The target is a NIPSNAP family protein from Pseudomonas.

Target sequence: MITCHVKYVIDPYQVAAFERYSRQWIGIVTRLGGYHHGYFLPAEGANNIAYCMFSFASLADYERYRQQSAQDAECVGLVEEATELKFIVSYERSFLRPVLE

Starting nanobody, numbered sequentially: EVQLVESGGGLVQAGGSLRLSCAASGFISSNYNATWYRQAPGKEREWVAAITSGGSTYYADSVKGRFTISRDNSKNTVYLQMNSLKPEDTAVYYCNVKDKKGPYYFEDYWGQGTQVTVSS

Computed backbone of the complex, before any changes:
Amino acid sequence: MITCHVKYVIDPYQVAAFERYSRQWIGIVTRLGGYHHGYFLPAEGANNIAYCMFSFASLADYERYRQQSAQDAECVGLVEEATELKFIVSYERSFLRPVLE
Amino acid sequence: EVQLVESGGGLVQAGGSLRLSCAASGFISSNYNATWYRQAPGKEREWVAAITSGGSTYYADSVKGRFTISRDNSKNTVYLQMNSLKPEDTAVYYCNVKDKKGPYYFEDYWGQGTQVTVSS
């Protein structure tokens, strides 16, 4: 089990664009073999920080997901849109091992 | 231990229909995702259709409009209705269930597969 945590710095004037983007990525992760735990968008405090988390059974499964997404027309289109509109300023990915008890 | 059993495969002529079932023999929660995969001889396994715990469905482009994924939580069963079958749909079909067991965790279950053969 590997869990990916992503911290996003987003454009606070384009949160709606980020929300649309995030909804589509939930579906993409699901169909490409992951389990998406959801996105968390700004509510109170910082107006430009968002998070998501998703899991794969292994790093090998995550690697297959990355390869598949790089060739997937929906994924490519989303990345191109985000690049053009610049609603994601930066992100940081961490790959974590869950401890249940 | 949860075991998944696929059924409903078989031989069918092109243009025909089959309904695959994936039944769980143990406890699964109401918070699971299910995915159908298929693997033809000599090829890599590919995803076919998925359903989330919230009921959203997703389909590979090659099966959109022909296949429908669904589930019946009262029977712990996931279905794949396959219509307008083509010879290229010939494969072993596998059911996968990802059952959420806590924050940021899931248990991963796989069936043994059921053969679907579509003759021209």
């Amino acid at each position: 089990m590997i869990t990916c945590h992503v911290k996003y710095v987003i454009d606070p004037y384009q949160v709606a664009a980020f929300e649309r983007y995030s909804r589509q990525w939930i579906g993409i992760v699901t169909r490409l073999g992951g389990y998406h735990h959801g996105y968390f968008l700004p509510a109170e405090g910082a107006n430009n920080i968002a998070y998501c988390m998703f899991s794969f059974a292994s790093l090998a499964d995550y690697e297959r997901y990355r390869q598949q997404s790089a060739q997937d027309a929906e994924c490519v289109g989303l990345v191109e849109e985000a690049t053009e509109l610049k609603f994601i300023v930066s992100y940081e990915r961490s790959f974590l091992r869950p401890v249940l008890e | 231990e949860v075991q998944l059993v696929e059924s409903g495969g078989g031989l069918v002529q092109a243009g025909g229909s089959l309904r695959l079932s994936c039944a769980a023999s143990g406890f699964i929660s109401s918070n699971y995702n299910a995915t159908w995969y298929r693997q033809a001889p000599g090829k890599e396994r590919e995803w076919v259709a998925a359903i989330t715990s919230g009921g959203s469905t997703y389909y590979a482009d090659s099966v959109k409009g022909r296949f429908t994924i669904s589930r019946d939580n009262s029977k712990n069963t996931v279905y794949l209705q396959m219509n307008s079958l083509k010879p290229e749909d010939t494969a072993v079909y596998y059911c996968n269930v990802k059952d959420k067991k806590g924050p940021y965790y899931f248990e991963d279950y796989w069936g043994q597969g059921t053969q679907v053969t579509v003759s021209s």

All structures and binding effects described here are computed, and none has been measured.

The first design, p.Ala50Arg/p.Thr52Asn/p.Tyr104Lys, is predicted to bind worse than the starting nanobody. Originally, Ala50 and Thr52 in CDR2 lie near target Thr30, while Tyr104 in CDR3 rests on target His37 and Met53 and makes backbone hydrogen bonds with Thr3 and Ser55. The variant has no reliable placement, and the three changes cannot be separated.

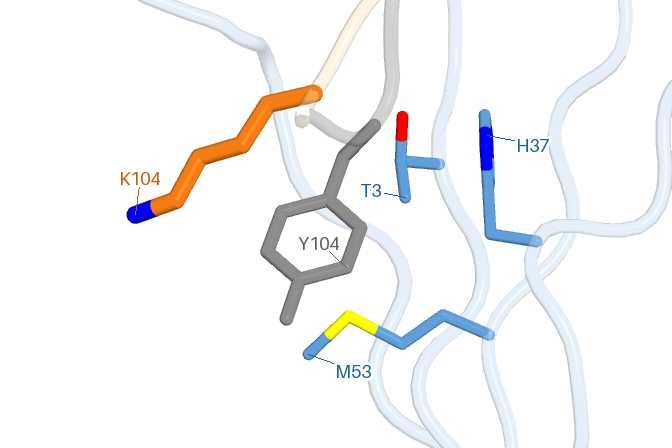
p.Tyr104Lys laid onto the earlier pose near Thr3, His37 and Met53, with old side chains gray, new ones orange and target residues blue. Here and below, any dashes link polar atoms that lie close in one sampled model; the text counts only contacts that most of the models share.

In CDR1, p.Asn33Arg is expected to reduce affinity. The asparagine sits against target Thr30 and Tyr35, whereas the arginine design finds no convincing position. A long, charged side chain may not fit there.

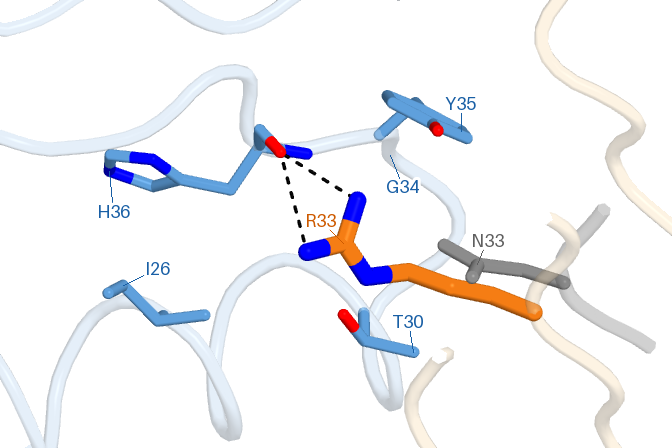
p.Asn33Arg with target Ile26, Thr30 and Tyr35.

With p.Tyr104Phe/p.Phe106Tyr/p.Asp108Lys, all in CDR3, the design comes out behind in the prediction. Phe106 normally nestles among target Met1, Tyr35, Ser55, Phe56 and Ala57, and Asp108 grazes Ala57. The new pose is uncertain. An added hydroxyl at 106 or the charge reversal at 108 could be responsible, but neither is tested alone.

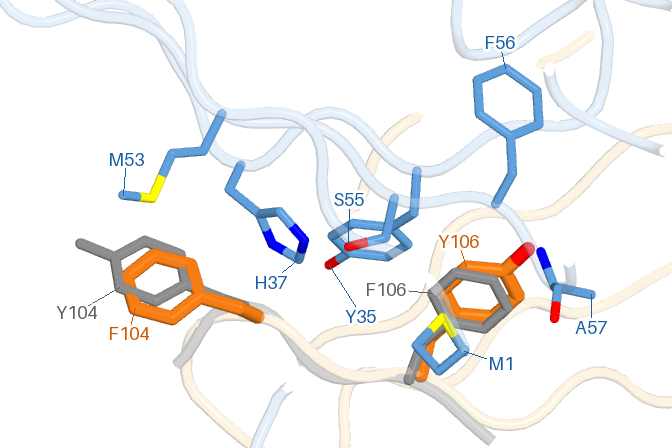
p.Phe106Tyr and p.Tyr104Phe with target Met1, Tyr35, His37, Met53 and Phe56.

The combination p.Thr35Ser/p.Phe106Asn/p.Asp108Ala is predicted to bind worse than the start. Binder Thr35 in CDR1 and Asp108 only brush the target, so losing the broad nonpolar surface of Phe106 is a plausible cause. With three changes and no dependable pose, that remains an inference.

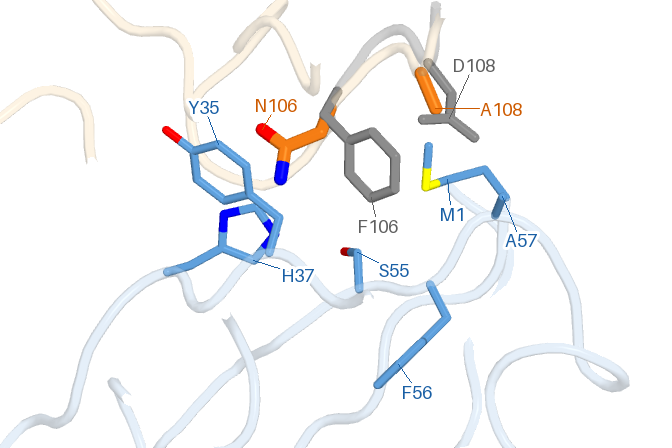
p.Phe106Asn and p.Asp108Ala laid onto the earlier pose near target Met1, Tyr35, Phe56 and Ala57.

The CDR3 substitution p.Gly102Arg is expected to enhance affinity. Glycine makes no lasting contact, while arginine lies against target Leu100, probably using the hydrocarbon part of its side chain. Nearby, binder Tyr104 loses its hydrogen bond with target Thr3 but gains contact with target Pro98, and binder Tyr105 now hydrogen-bonds to that proline's backbone. This becomes the best design so far.

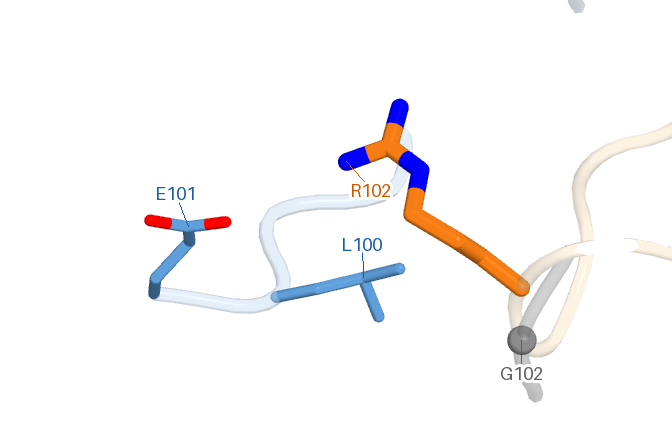
p.Gly102Arg with target Leu100 and Glu101.

Next door, p.Pro103Tyr is predicted to bind worse than the Arg102 design. Proline sits against target Leu100, which the tyrosine hardly reaches, although binder Tyr104 recovers its bond with target Thr3. Proline's rigid ring may help shape the loop.

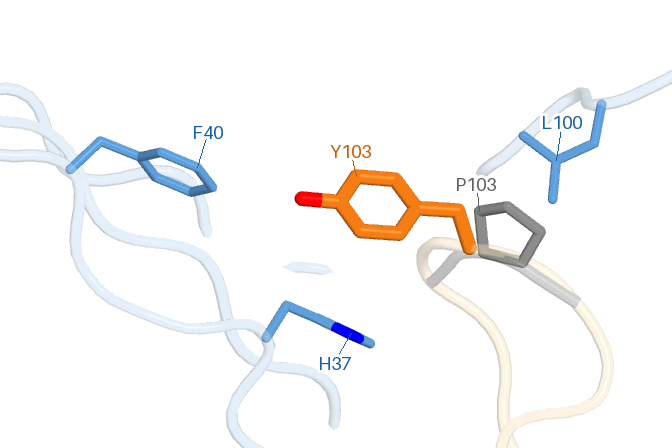
p.Pro103Tyr with target His37, Phe40 and Leu100.

In CDR1, p.Asn31Asp comes out far behind in the prediction. Binder Asn31 hydrogen-bonds through its backbone to target Tyr35, and the aspartate design has no trustworthy pose. Aspartate has the same backbone, so that contact does not explain the loss; the negative charge may be unwelcome.

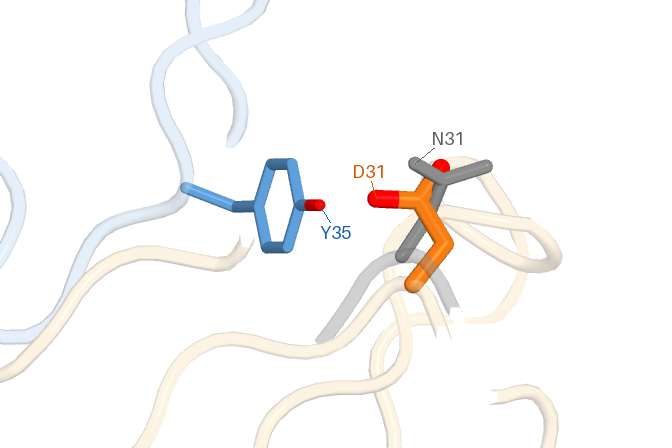
p.Asn31Asp laid onto the earlier pose beside target Tyr35.

With p.Lys98Arg in CDR3, the nanobody is predicted to bind better. Lysine lies along target Gly33, Gly34 and Tyr35. Arginine keeps the Gly33 contact and hydrogen-bonds to the backbones of target Thr30, Gly33 and Gly34. Its guanidinium group can donate several hydrogen bonds at once, which likely suits the exposed carbonyls of this glycine-rich turn. The best design so far now carries Arg98 and Arg102.

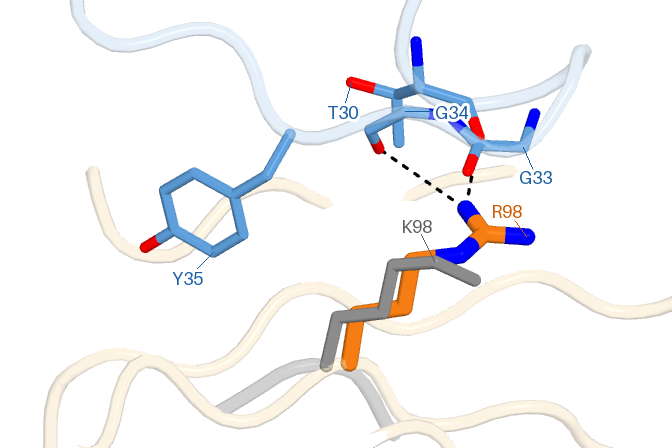
p.Lys98Arg with target Thr30, Gly33, Gly34 and Tyr35.

On that background, p.Tyr104Ser is expected to reduce affinity sharply. Tyrosine covers target His37, Met53 and Pro98, while the serine design cannot be placed with confidence. Serine could still make the backbone bond with target Ser55, which suggests that the ring's packing is what matters.

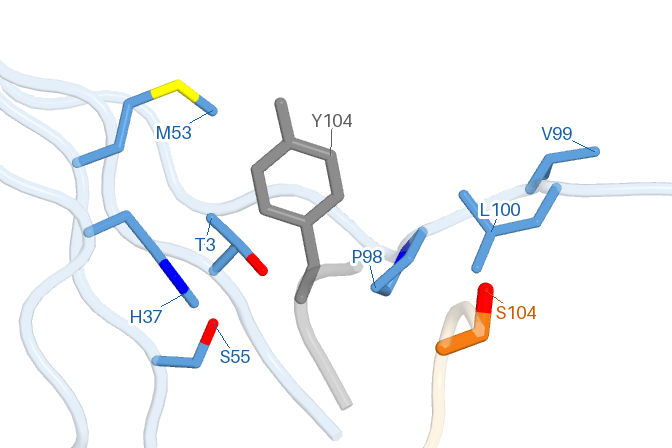
p.Tyr104Ser laid onto the earlier pose near target His37, Met53, Ser55 and Pro98.

The p.Arg98Asn design is predicted to bind much worse. No credible pose replaces the one in which arginine bonds to target Thr30, Gly33 and Gly34. Asparagine can donate hydrogen bonds too, but is probably too short to reach those backbones.

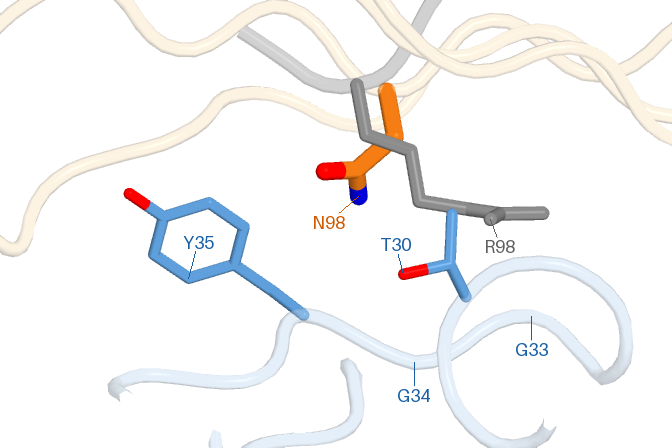
p.Arg98Asn with target Thr30, Gly33, Gly34 and Tyr35.

For p.Tyr58Asn/p.Arg98Lys/p.Tyr104Phe, the prediction falls far behind the best design so far. Tyr58 in CDR2 lies on helical target residues Ile26 and Gly27 and hydrogen-bonds to the backbone of Arg23. The variant, which docks unconvincingly, gives up that ring and undoes the favorable substitution at 98. Each change's share is unknown.

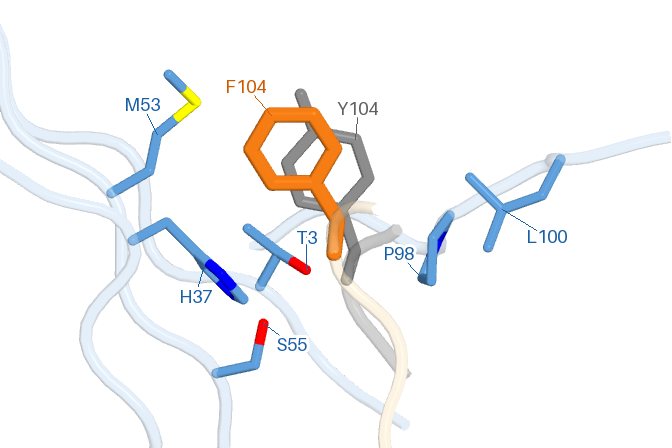
p.Tyr104Phe with target His37, Met53, Ser55 and Pro98.

A large drop in affinity is expected from p.Arg98Trp, and its placement is unreliable. Tryptophan is bulky and has a single side-chain hydrogen-bond donor, so it probably cannot reproduce arginine's bonds to target Thr30, Gly33 and Gly34.

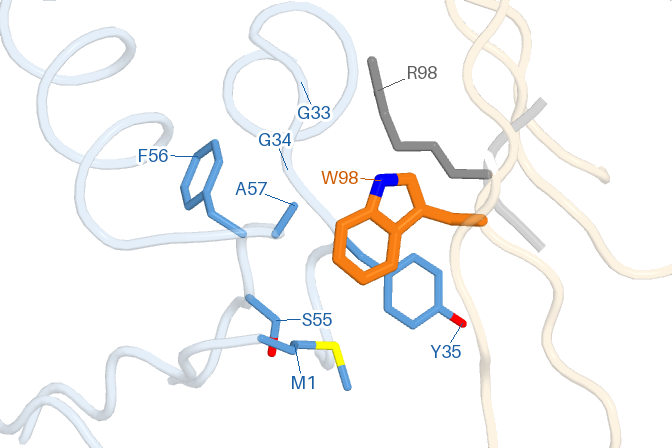
p.Arg98Trp with target Gly33, Gly34, Tyr35 and Phe56.

In CDR1, p.Thr35Ile leaves predicted binding about the same. Threonine skims target Thr30 and Arg31, and isoleucine settles more firmly against Thr30. The extra contact brings no clear benefit, so threonine stays.

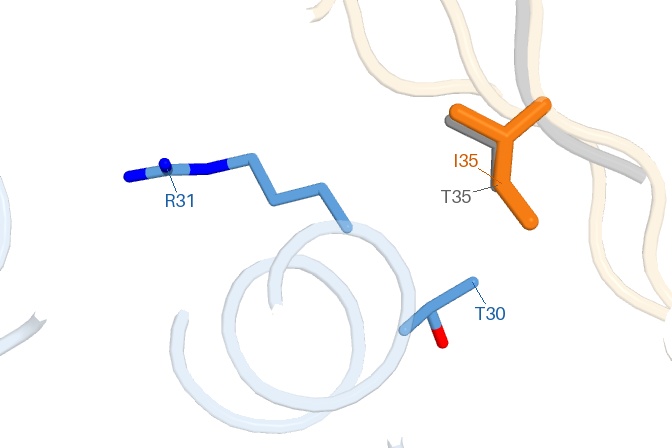
p.Thr35Ile with target Thr30 and Arg31.

Changing three consecutive CDR3 residues, p.Pro103Trp/p.Tyr104His/p.Tyr105His, gives a design predicted to bind far worse. Trp103 largely loses proline's contact with target Leu100. His104 keeps target His37 and Met53 and hydrogen-bonds to Thr3, but loses Pro98 and the Ser55 bond. His105 retains only target Leu100, giving up tyrosine's contacts with Met1 and Pro98, including the backbone bond. Together, the changes appear to loosen the hold on the target's C-terminal loop.

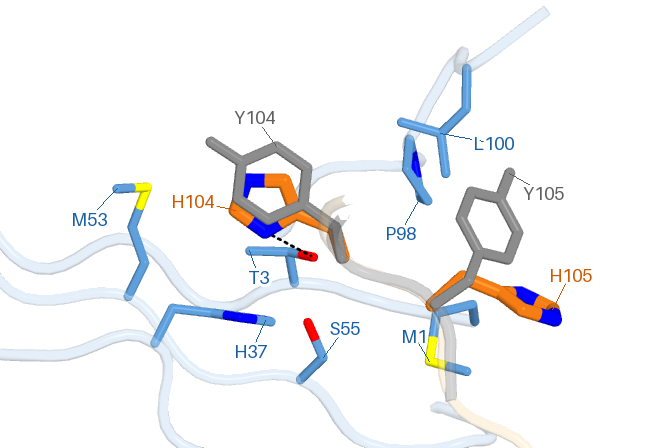
p.Tyr104His and p.Tyr105His with target Met1, Thr3, His37, Pro98 and Leu100.

The design p.Asn31Ala/p.Thr52Pro/p.Tyr104Phe comes out ahead in the prediction. Ala31 preserves the backbone bond with target Tyr35, and Phe104 keeps tyrosine's contacts with target His37, Met53, Pro98 and Ser55, so neither the amide nor the hydroxyl seems necessary. Pro52 presses against target Ile26 and Thr30, which threonine only grazed. That nonpolar contact may help, though no design isolates it. All three substitutions join the best design so far.

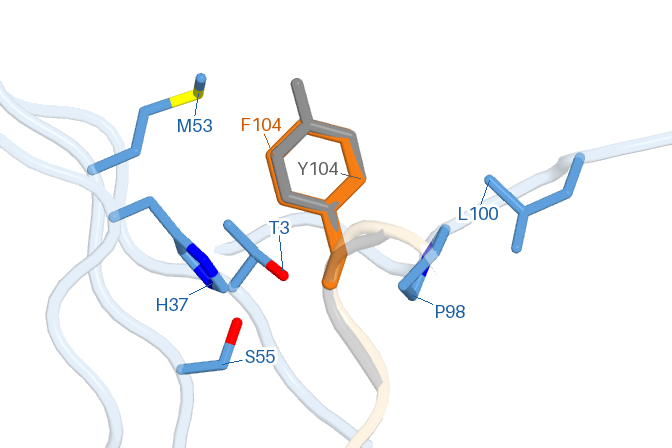
p.Tyr104Phe with target His37, Met53, Ser55 and Pro98.

From there, p.Phe104Asp is expected to reduce affinity greatly. The ring covering target His37, Met53 and Pro98 gives way to a short carboxylate, and no stable pose emerges. Burying a charge on this largely nonpolar patch would probably be costly.

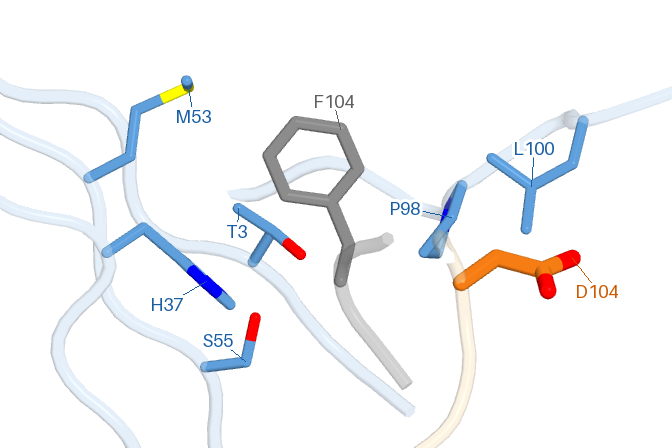
p.Phe104Asp laid onto the earlier pose near target His37, Met53 and Pro98.

The p.Pro103Ile design is predicted to bind worse. Both side chains rest on target Leu100, so the contacts do not explain the difference. As with tyrosine here, losing proline's constraint on the backbone is a possible reason.

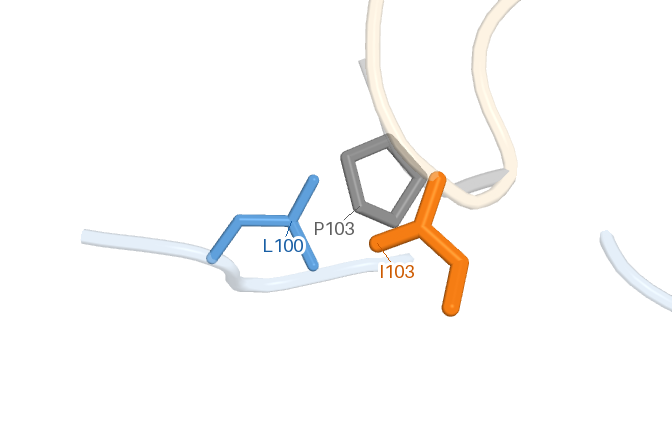
p.Pro103Ile with target Leu100.

The best design overall carries p.Asn31Ala/p.Thr52Pro/p.Lys98Arg/p.Gly102Arg/p.Tyr104Phe. It is predicted to bind far better than the start, with moderate confidence in the modelled interface.

Final sequence: EVQLVESGGGLVQAGGSLRLSCAASGFISSAYNATWYRQAPGKEREWVAAIPSGGSTYYADSVKGRFTISRDNSKNTVYLQMNSLKPEDTAVYYCNVRDKKRPFYFEDYWGQGTQVTVSS

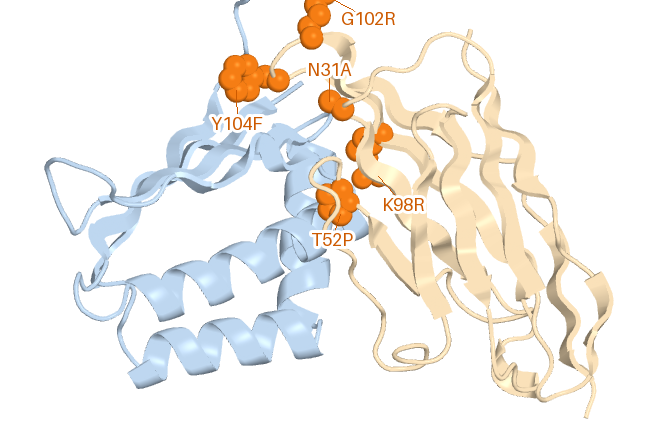
The final complex, with the target pale blue, the binder pale orange and side chains that differ from the start as orange spheres.

Against this target, the predictions favor a CDR3 that combines backbone hydrogen bonds with aromatic packing. Binder position 98 does best with arginine, which reaches the target backbone around Thr30 and Gly34. Arg102 and Pro103 rest on target Leu100. Position 104 suits phenylalanine or tyrosine over target His37, Met53 and Pro98. Tyr105 bridges target Met1, Pro98 and Leu100, and Phe106 fills the site around target Met1, Tyr35 and Phe56, although these two were only changed alongside other residues.

Outside CDR3, the favored design has compact, uncharged residues at 31 and 33 beside target Tyr35. Pro52 and Tyr58 lie against the target helix, and framework Tyr37 and Trp47 meet target Arg31. The predictions argue against aspartate at 31, arginine at 33, asparagine or tryptophan at 98, tyrosine or isoleucine at 103, and serine or aspartate at 104.